The site on this target is crowded with positive charge. Arginines R18, R43, R48, R51, R57, R107 and R113 surround a small greasy patch centred on F47 and L50, and the loops nearby offer polar groups at S54, H58 and S104. A binder has to answer the charge and cover the patch at the same time, on one small surface. The target is a 3'-5' exonuclease domain-containing protein from rosids, and the binder is a 67-residue minibinder that meets it mostly through its first two helices. Structures and outcomes here are all computed: they reflect how good the modelled interface looks, and no experiment stands behind them.

Target sequence: MNDDYITISPHFNPDPYRFRTYTVTFFSTPIITTVTTTPSVVRNWLFRVLRLHSIRRHRLVVGLGVQWSPYSSLAHSAAATLQLCIGHQCLIFQLLHADTVPLSLRRFLSDPRNTFVGVWNHSDIAMLLRSEHRLSVSRVVDARHVAAERNGLSSQLSMEKLAEILLGAPDVRKPQSIGVSNWNDYRLSLEQIQYACVDAYVSFELGRVLQVWNW

Starting binder sequence: MTPEQLRERVGDFLHILLDSDDEESNAGMIEEFVGDYRDSPLRPLFDELMAEALAVYRAVMEERRRR

Structure prediction before any mutation:
Amino acid sequence: MNDDYITISPHFNPDPYRFRTYTVTFFSTPIITTVTTTPSVVRNWLFRVLRLHSIRRHRLVVGLGVQWSPYSSLAHSAAATLQLCIGHQCLIFQLLHADTVPLSLRRFLSDPRNTFVGVWNHSDIAMLLRSEHRLSVSRVVDARHVAAERNGLSSQLSMEKLAEILLGAPDVRKPQSIGVSNWNDYRLSLEQIQYACVDAYVSFELGRVLQVWNW
Amino acid sequence: MTPEQLRERVGDFLHILLDSDDEESNAGMIEEFVGDYRDSPLRPLFDELMAEALAVYRAVMEERRRR
Repeated sequence: MNDDYITISPHFNPDPYRFRTYTVTFFSTPIITTVTTTPSVVRNWLFRVLRLHSIRRHRLVVGLGVQWSPYSSLAHSAAATLQLCIGHQCLIFQLLHADTVPLSLRRFLSDPRNTFVGVWNHSDIAMLLRSEHRLSVSRVVDARHVAAERNGLSSQLSMEKLAEILLGAPDVRKPQSIGVSNWNDYRLSLEQIQYACVDAYVSFELGRVLQVWNW
Repeated sequence: MTPEQLRERVGDFLHILLDSDDEESNAGMIEEFVGDYRDSPLRPLFDELMAEALAVYRAVMEERRRR
């Protein structure tokens, strides 16, 4: 039902082995989503978003999401993808398939000026540390706790319910069949890309509305 | 934007440049970044800060090439 309000459209990709771009439309808001395994693409993405948000650089809100496959072999217990969303720009970095992680990404994740936001995100942080690349994130917030303290809401709400109450966006579903899908695939499906983007974007919007940089 | 904020932005950019030895990619990034401040009221300060940052960048790149 809300799938009518959330859509995905692929872009033309002149170099699809380095990255692919999609527009994920969330309730008429277009989110430009870059999917890549290539570290230099991640570096370029960070360069672009830091320029776009230079005025808020001292207190940047970043929607952060992580996906992993519950059915994978050796990588089962570690992050397959890292999603970062700032404003209407989303990165889906398939770090399971990346040979290296750029130093600029490690600096970005460690920078105390950035507040990384999610919902029920304790496992996400653990999965990043357990990845081959051992990524750590310095300033992490769970929107549930901020909403409970500042807005008097239950601390047990789902992302769907938080989005309805705080963003006015009803029926933002995160289908379990996509959530437990094979995130280790080199080519993610459109459904997986939409799911990962919406997860990071909603986290970003919740963090912005809740003003999490002051938490 | 304050002068202190601009100094931070130029420093952040320098760290992004130093993350790669790819001269063509770095040159493109420099052109884009400079373009962001072409009409800025802080352009004289930006030029000064950028000259200092690029001097550091060039020194590091030269050291890496000697290896």

The D12E/D19V/F33V substitution is predicted to reduce affinity for the target sharply compared with the starting design, which stays the current lead. In the lead, D12 (helix 1) forms salt bridges with target R57 and R113, D19 (helix 1) hydrogen-bonds to S104 and to the backbone of L103 and S104, and F33 (helix 2) lies against F47. The model finds no arrangement of the variant that it trusts, so there are no new contacts to read. Valine cannot replace the hydrogen bonds of D19, which probably hurts, but the three mutations are not separated.

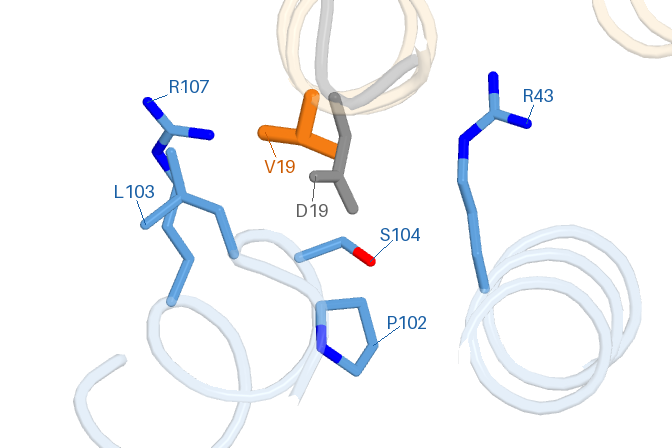
Close-up of D19V laid onto the earlier design's pose, with the old side chain in gray, the new one in orange and target residues R43, P102, L103, S104 and R107 in blue. Dashes in these pictures mark polar contacts in a single prediction; only those that persist from model to model count as bonds in the text.

The M1T/Q5T/D12W variant is thought to leave this binder far less able to bind the target, and the current lead is kept. M1 and Q5, at the start of the chain, only graze S54 and H58, while D12 holds its two arginines. No reliable pose comes back. Tryptophan is large and uncharged, so it cannot pair with R57 and R113; that is a likely cause, though the threonines changed too.

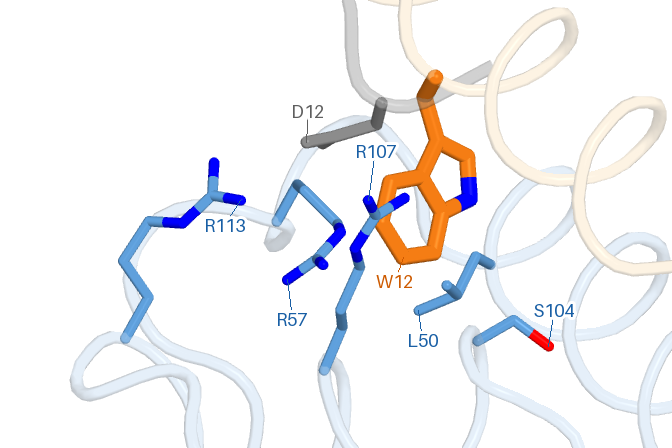
Close-up of D12W beside target residues L50, R57, S104, R107 and R113.

Scored the R9K/D12E/N26Y variant; predicted verdict, strongly detrimental, so the lead does not change. R9 (helix 1) hydrogen-bonds to the backbone of S54 and touches R57, but sits close to R113, a like charge. N26 (helix 2) hydrogen-bonds to R43. The variant's placement is too uncertain to show what replaces these contacts. Lysine keeps the positive charge near R113, so it offers no obvious relief, and the share of each mutation is unknown.

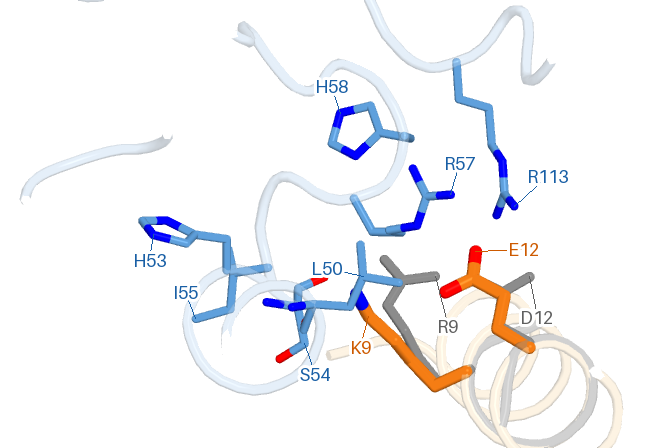
Close-up of R9K and D12E laid onto the earlier design's pose, near target residues L50, H53, S54, I55, R57, H58 and R113.

Applied to this binder, M29A is predicted to be severely detrimental to binding the target, and it is not carried forward. M29, on helix 2, covers R43, N44 and F47. This is a single mutation, so the loss belongs to it: the model can no longer place the binder with confidence. Alanine is much smaller than methionine and probably leaves F47 poorly covered.

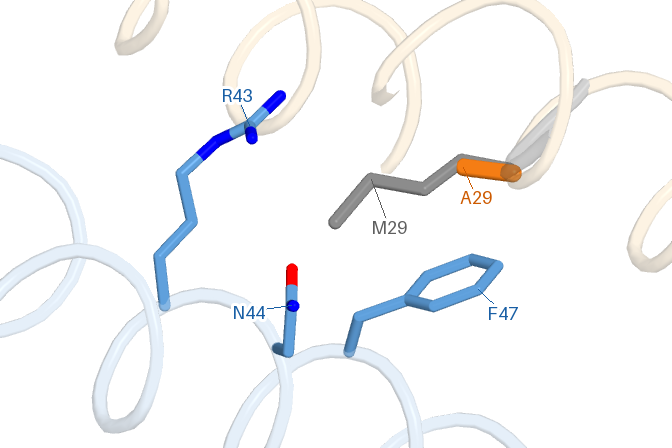
Close-up of M29A laid onto the earlier design's pose, with target residues R43, N44 and F47.

Status of R9V: predicted affinity improved over the current lead, and the variant becomes the new lead. The arginine's hydrogen bond to the S54 backbone goes, as does its contact with R57, yet V9 still touches S54 and M1 now settles there as well. Since R9 sat near R113, removing a positive charge from an arginine-rich surface plausibly outweighs the lost hydrogen bond.

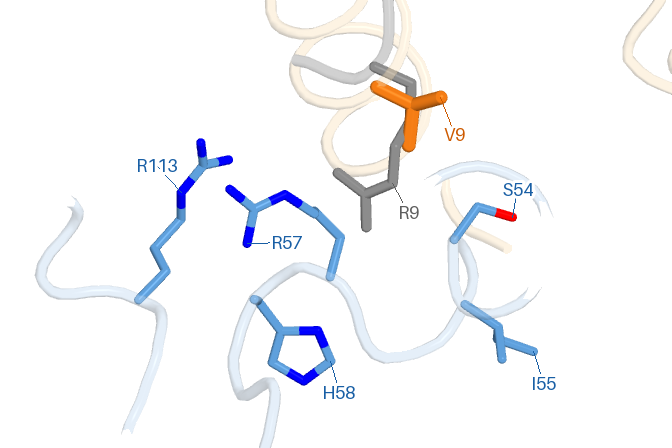
Close-up of R9V with target residues S54, I55, R57, H58 and R113.

For binding to the target, L17V/S20T/E32G is predicted to be highly detrimental, and the lead stands. L17 (helix 1) makes slight contact with R43, and S20, in the loop between the helices, rests against the same residue. E32 (helix 2) does more, with a salt bridge to R51 and contact with F47. No dependable pose emerges. Glycine has no side chain to pair with R51, a probable part of the damage, though not an isolated one.

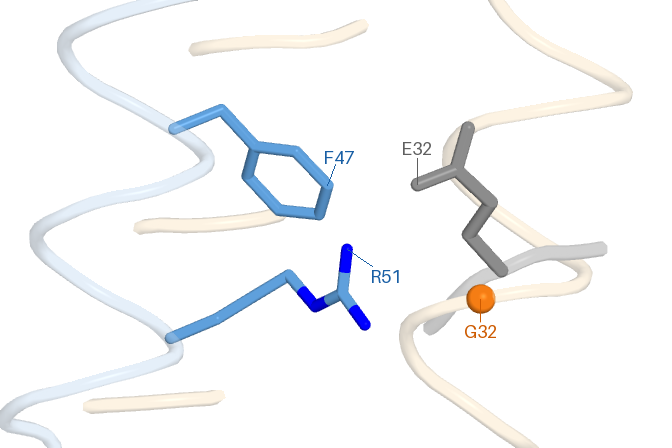
Close-up of E32G with target residues F47 and R51.

The F13Y/E32D/Y37T substitution is predicted to reduce affinity for the target by a wide margin, leaving the lead in place. F13 (helix 1) covers F47, E32 pairs with R51, and Y37, in the loop after helix 2, has no steady contact. The modelled complex loses its definition. Aspartate keeps the charge of E32 but is shorter, and tyrosine adds a polar group at a greasy contact; either could matter, and the result cannot say which.

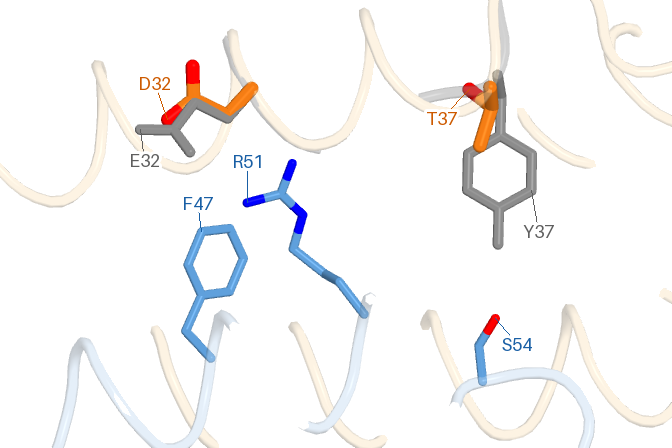
Close-up of E32D and Y37T laid onto the earlier design's pose, with target residues F47, R51 and S54.

The I16E/S20E/D36Q variant is thought to leave this binder much less able to bind the target, so it is set aside. I16 (helix 1) lies on R43 and F47, with its backbone hydrogen-bonded to R43; S20 touches R43; D36, in the loop after helix 2, pairs with R51. The prediction gives no pose worth reading. I16E puts a charge where a greasy side chain met F47, and D36Q removes one that faced an arginine, so both are suspects.

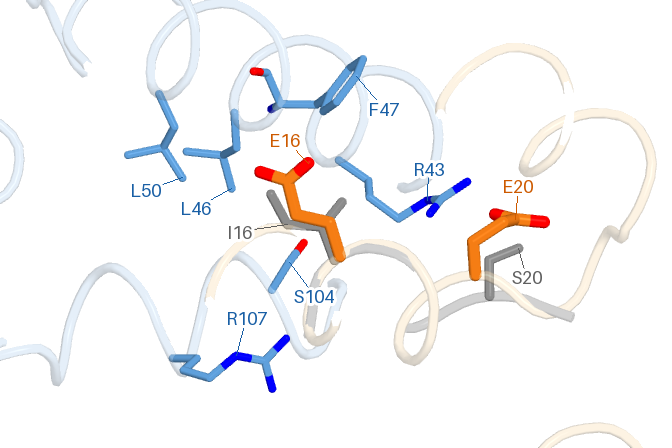
Close-up of I16E and S20E laid onto the earlier design's pose, with target residues R43, L46, F47, L50, S104 and R107.

Scored the M1Y/N26G/D36G variant; predicted verdict, heavily detrimental, and the lead is unchanged. M1 rests on S54, N26 hydrogen-bonds to R43 and D36 forms its salt bridge with R51. The model does not commit to a binding mode for the variant. Two polar side chains facing arginines disappear with the glycines, which likely costs something, but the effect of M1Y is hidden within the group.

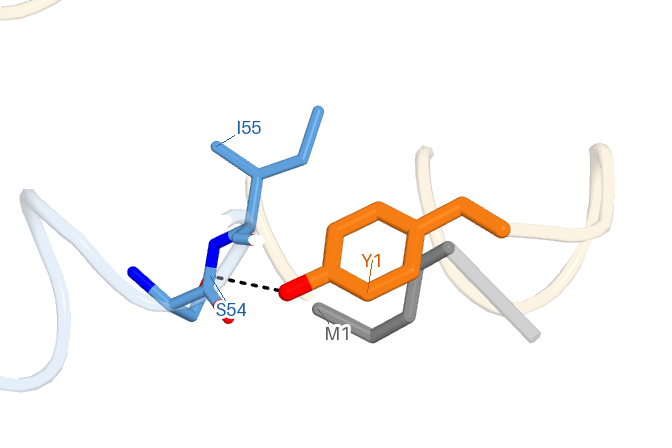
Close-up of M1Y with target residues S54 and I55.

Applied to this binder, E8V/V9I/F13M is predicted to be very detrimental to binding the target, and it is dropped. E8 (helix 1) has a salt bridge with R113, which V8 cannot make; V8 comes only marginally near R48. The binder also shifts to a different pose, in which I9 lies against N44 and F47 instead of S54, while M13 still meets F47. The lost charge pairing is a reasonable suspect, though the other two mutations may contribute.

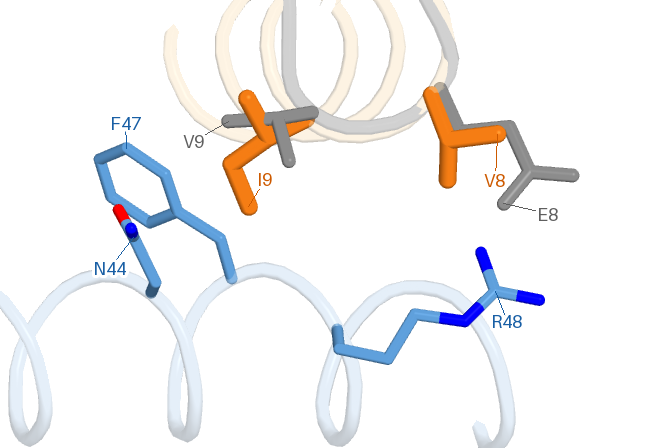
Close-up of V9I and E8V, with the old binder laid onto the new pose, near target residues N44, F47 and R48.

Status of Q5Y/V9S/H15E: predicted affinity diminished versus the current lead, though not drastically, and the lead remains. Y5 keeps the hydrogen bond to H58 and gains contact with I55. S9 has only a faint contact with S54, and E15 (helix 1) now has a backbone hydrogen bond to R107 where the H15 side chain had lain against it. The contacts are mixed and do not clearly explain the drop; the smaller, more polar serine is one possible weak point.

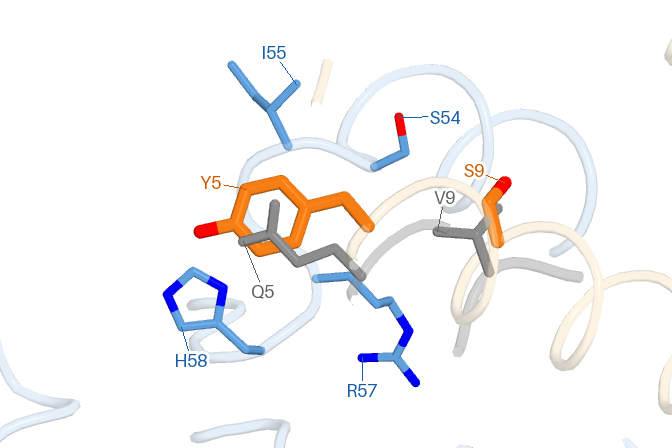
Close-up of Q5Y and V9S with target residues S54, I55, R57 and H58.

For binding to the target, H15L/S25E/M29L is predicted to be beneficial, and it becomes the new lead. On helix 2, S25 had little contact, whereas E25 forms salt bridges with R18 and R43 and a hydrogen bond to N44. L15 stays against R107 and adds a backbone hydrogen bond to it. L29 keeps F47 but gives up R43 and N44, and E32 loses its contact with F47. The new acid among arginines is the most visible gain, though the three mutations were scored together.

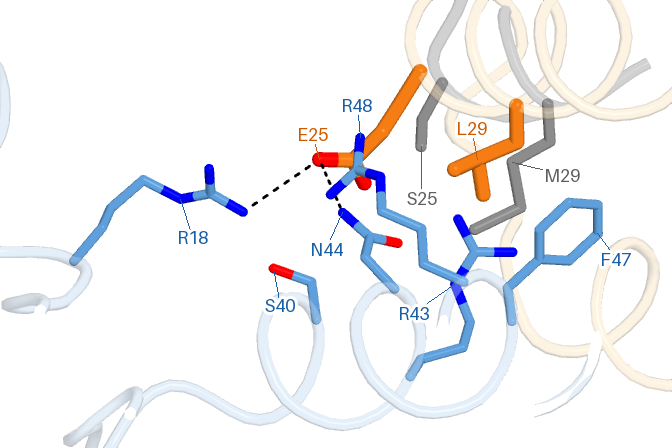
Close-up of M29L and S25E with target residues R18, S40, R43, N44, F47 and R48.

The D12S/F13V/N26K substitution is predicted to reduce affinity for the target drastically, and the lead holds. D12 pairs with R57 and R113, F13 covers F47, L50 and R51, and N26 hydrogen-bonds to R43. No trustworthy pose results. The set removes a negative charge, shrinks an aromatic side chain and brings a lysine towards an arginine, all plausible harms that this variant cannot rank.

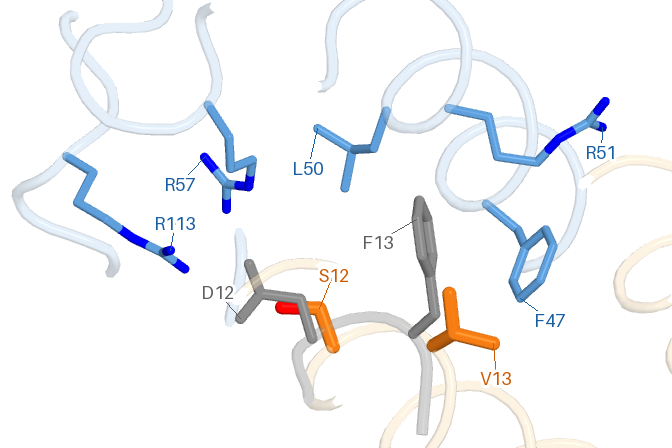
Close-up of D12S and F13V laid onto the earlier design's pose, with target residues F47, L50, R51, R57 and R113.

The F33M/V34A/D39G variant is thought to leave this binder better able to bind the target, and it is carried forward as the lead. M33 touches F47 and R51 just as F33 did. V34 (helix 2) and D39 (the following loop) have no steady target contact before or after. The listed contacts therefore do not explain the gain, and it cannot be assigned to any one mutation.

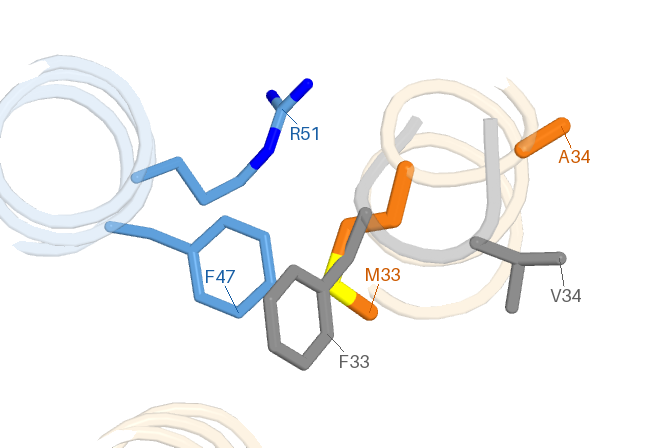
Close-up of F33M and V34A with target residues F47 and R51.

Scored the I16F variant; predicted verdict, strongly detrimental, so it is not adopted. F16 keeps the backbone hydrogen bond to R43 and touches more of the target than I16 did, adding L46, L50 and S104. Meanwhile V9 loses S54 and R57, and F13 loses L50. The larger ring probably disturbs its neighbours, so the extra contact comes at their expense.

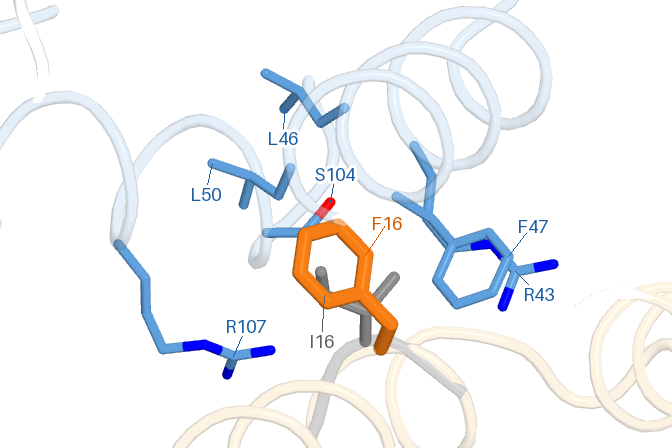
Close-up of I16F with target residues R43, L46, F47, L50, S104 and R107.

The best design overall is therefore the F33M/V34A/D39G variant, which also carries R9V, H15L, S25E and M29L. It is predicted to be far better than the starting design.

Final binder sequence: MTPEQLREVVGDFLLILLDSDDEEENAGLIEEMAGDYRGSPLRPLFDELMAEALAVYRAVMEERRRR

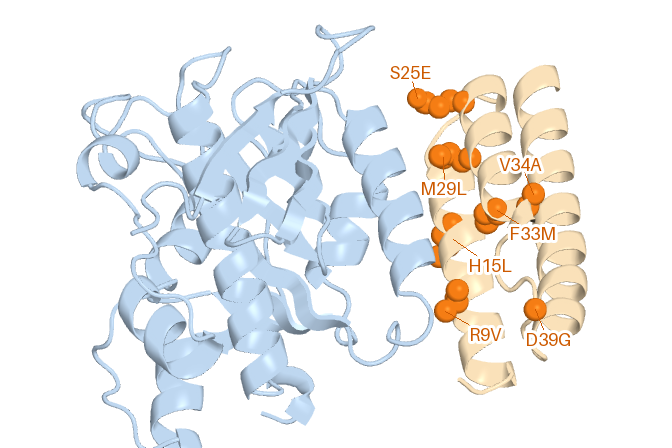
The whole final complex, target in pale blue and binder in pale orange, with the side chains that differ from the start shown as orange spheres.

What the predictions favor is a binder that meets this target's arginines with well-placed acids and its F47 patch with fitted greasy side chains. In the final model, E8 and D12 face R113, D12 also reaches R57, E25 takes R18 and R43, and E32 and D36 hold R51. Every variant that altered E8, D12, E32 or D36 fell far behind, even when D12 became glutamate or E32 became aspartate, but always alongside other mutations, so keeping these acids is sensible rather than proven. The same doubt covers D19, with its hydrogen bonds at L103 and S104, and N26, which holds R43.

Around F47, F13 and I16 are best left alone: I16F fails by itself, while the changes to F13 were tested only in company. Position 29 needs real greasy bulk, since alanine fails alone and leucine sits in an improved design. Position 33 accepts methionine within a successful set. At position 9, valine alone beats arginine; lysine, isoleucine and serine appear only in losing combinations. The things to avoid are positive charge facing the arginines, side chains too small to cover F47, and added bulk that pushes neighbouring contacts away.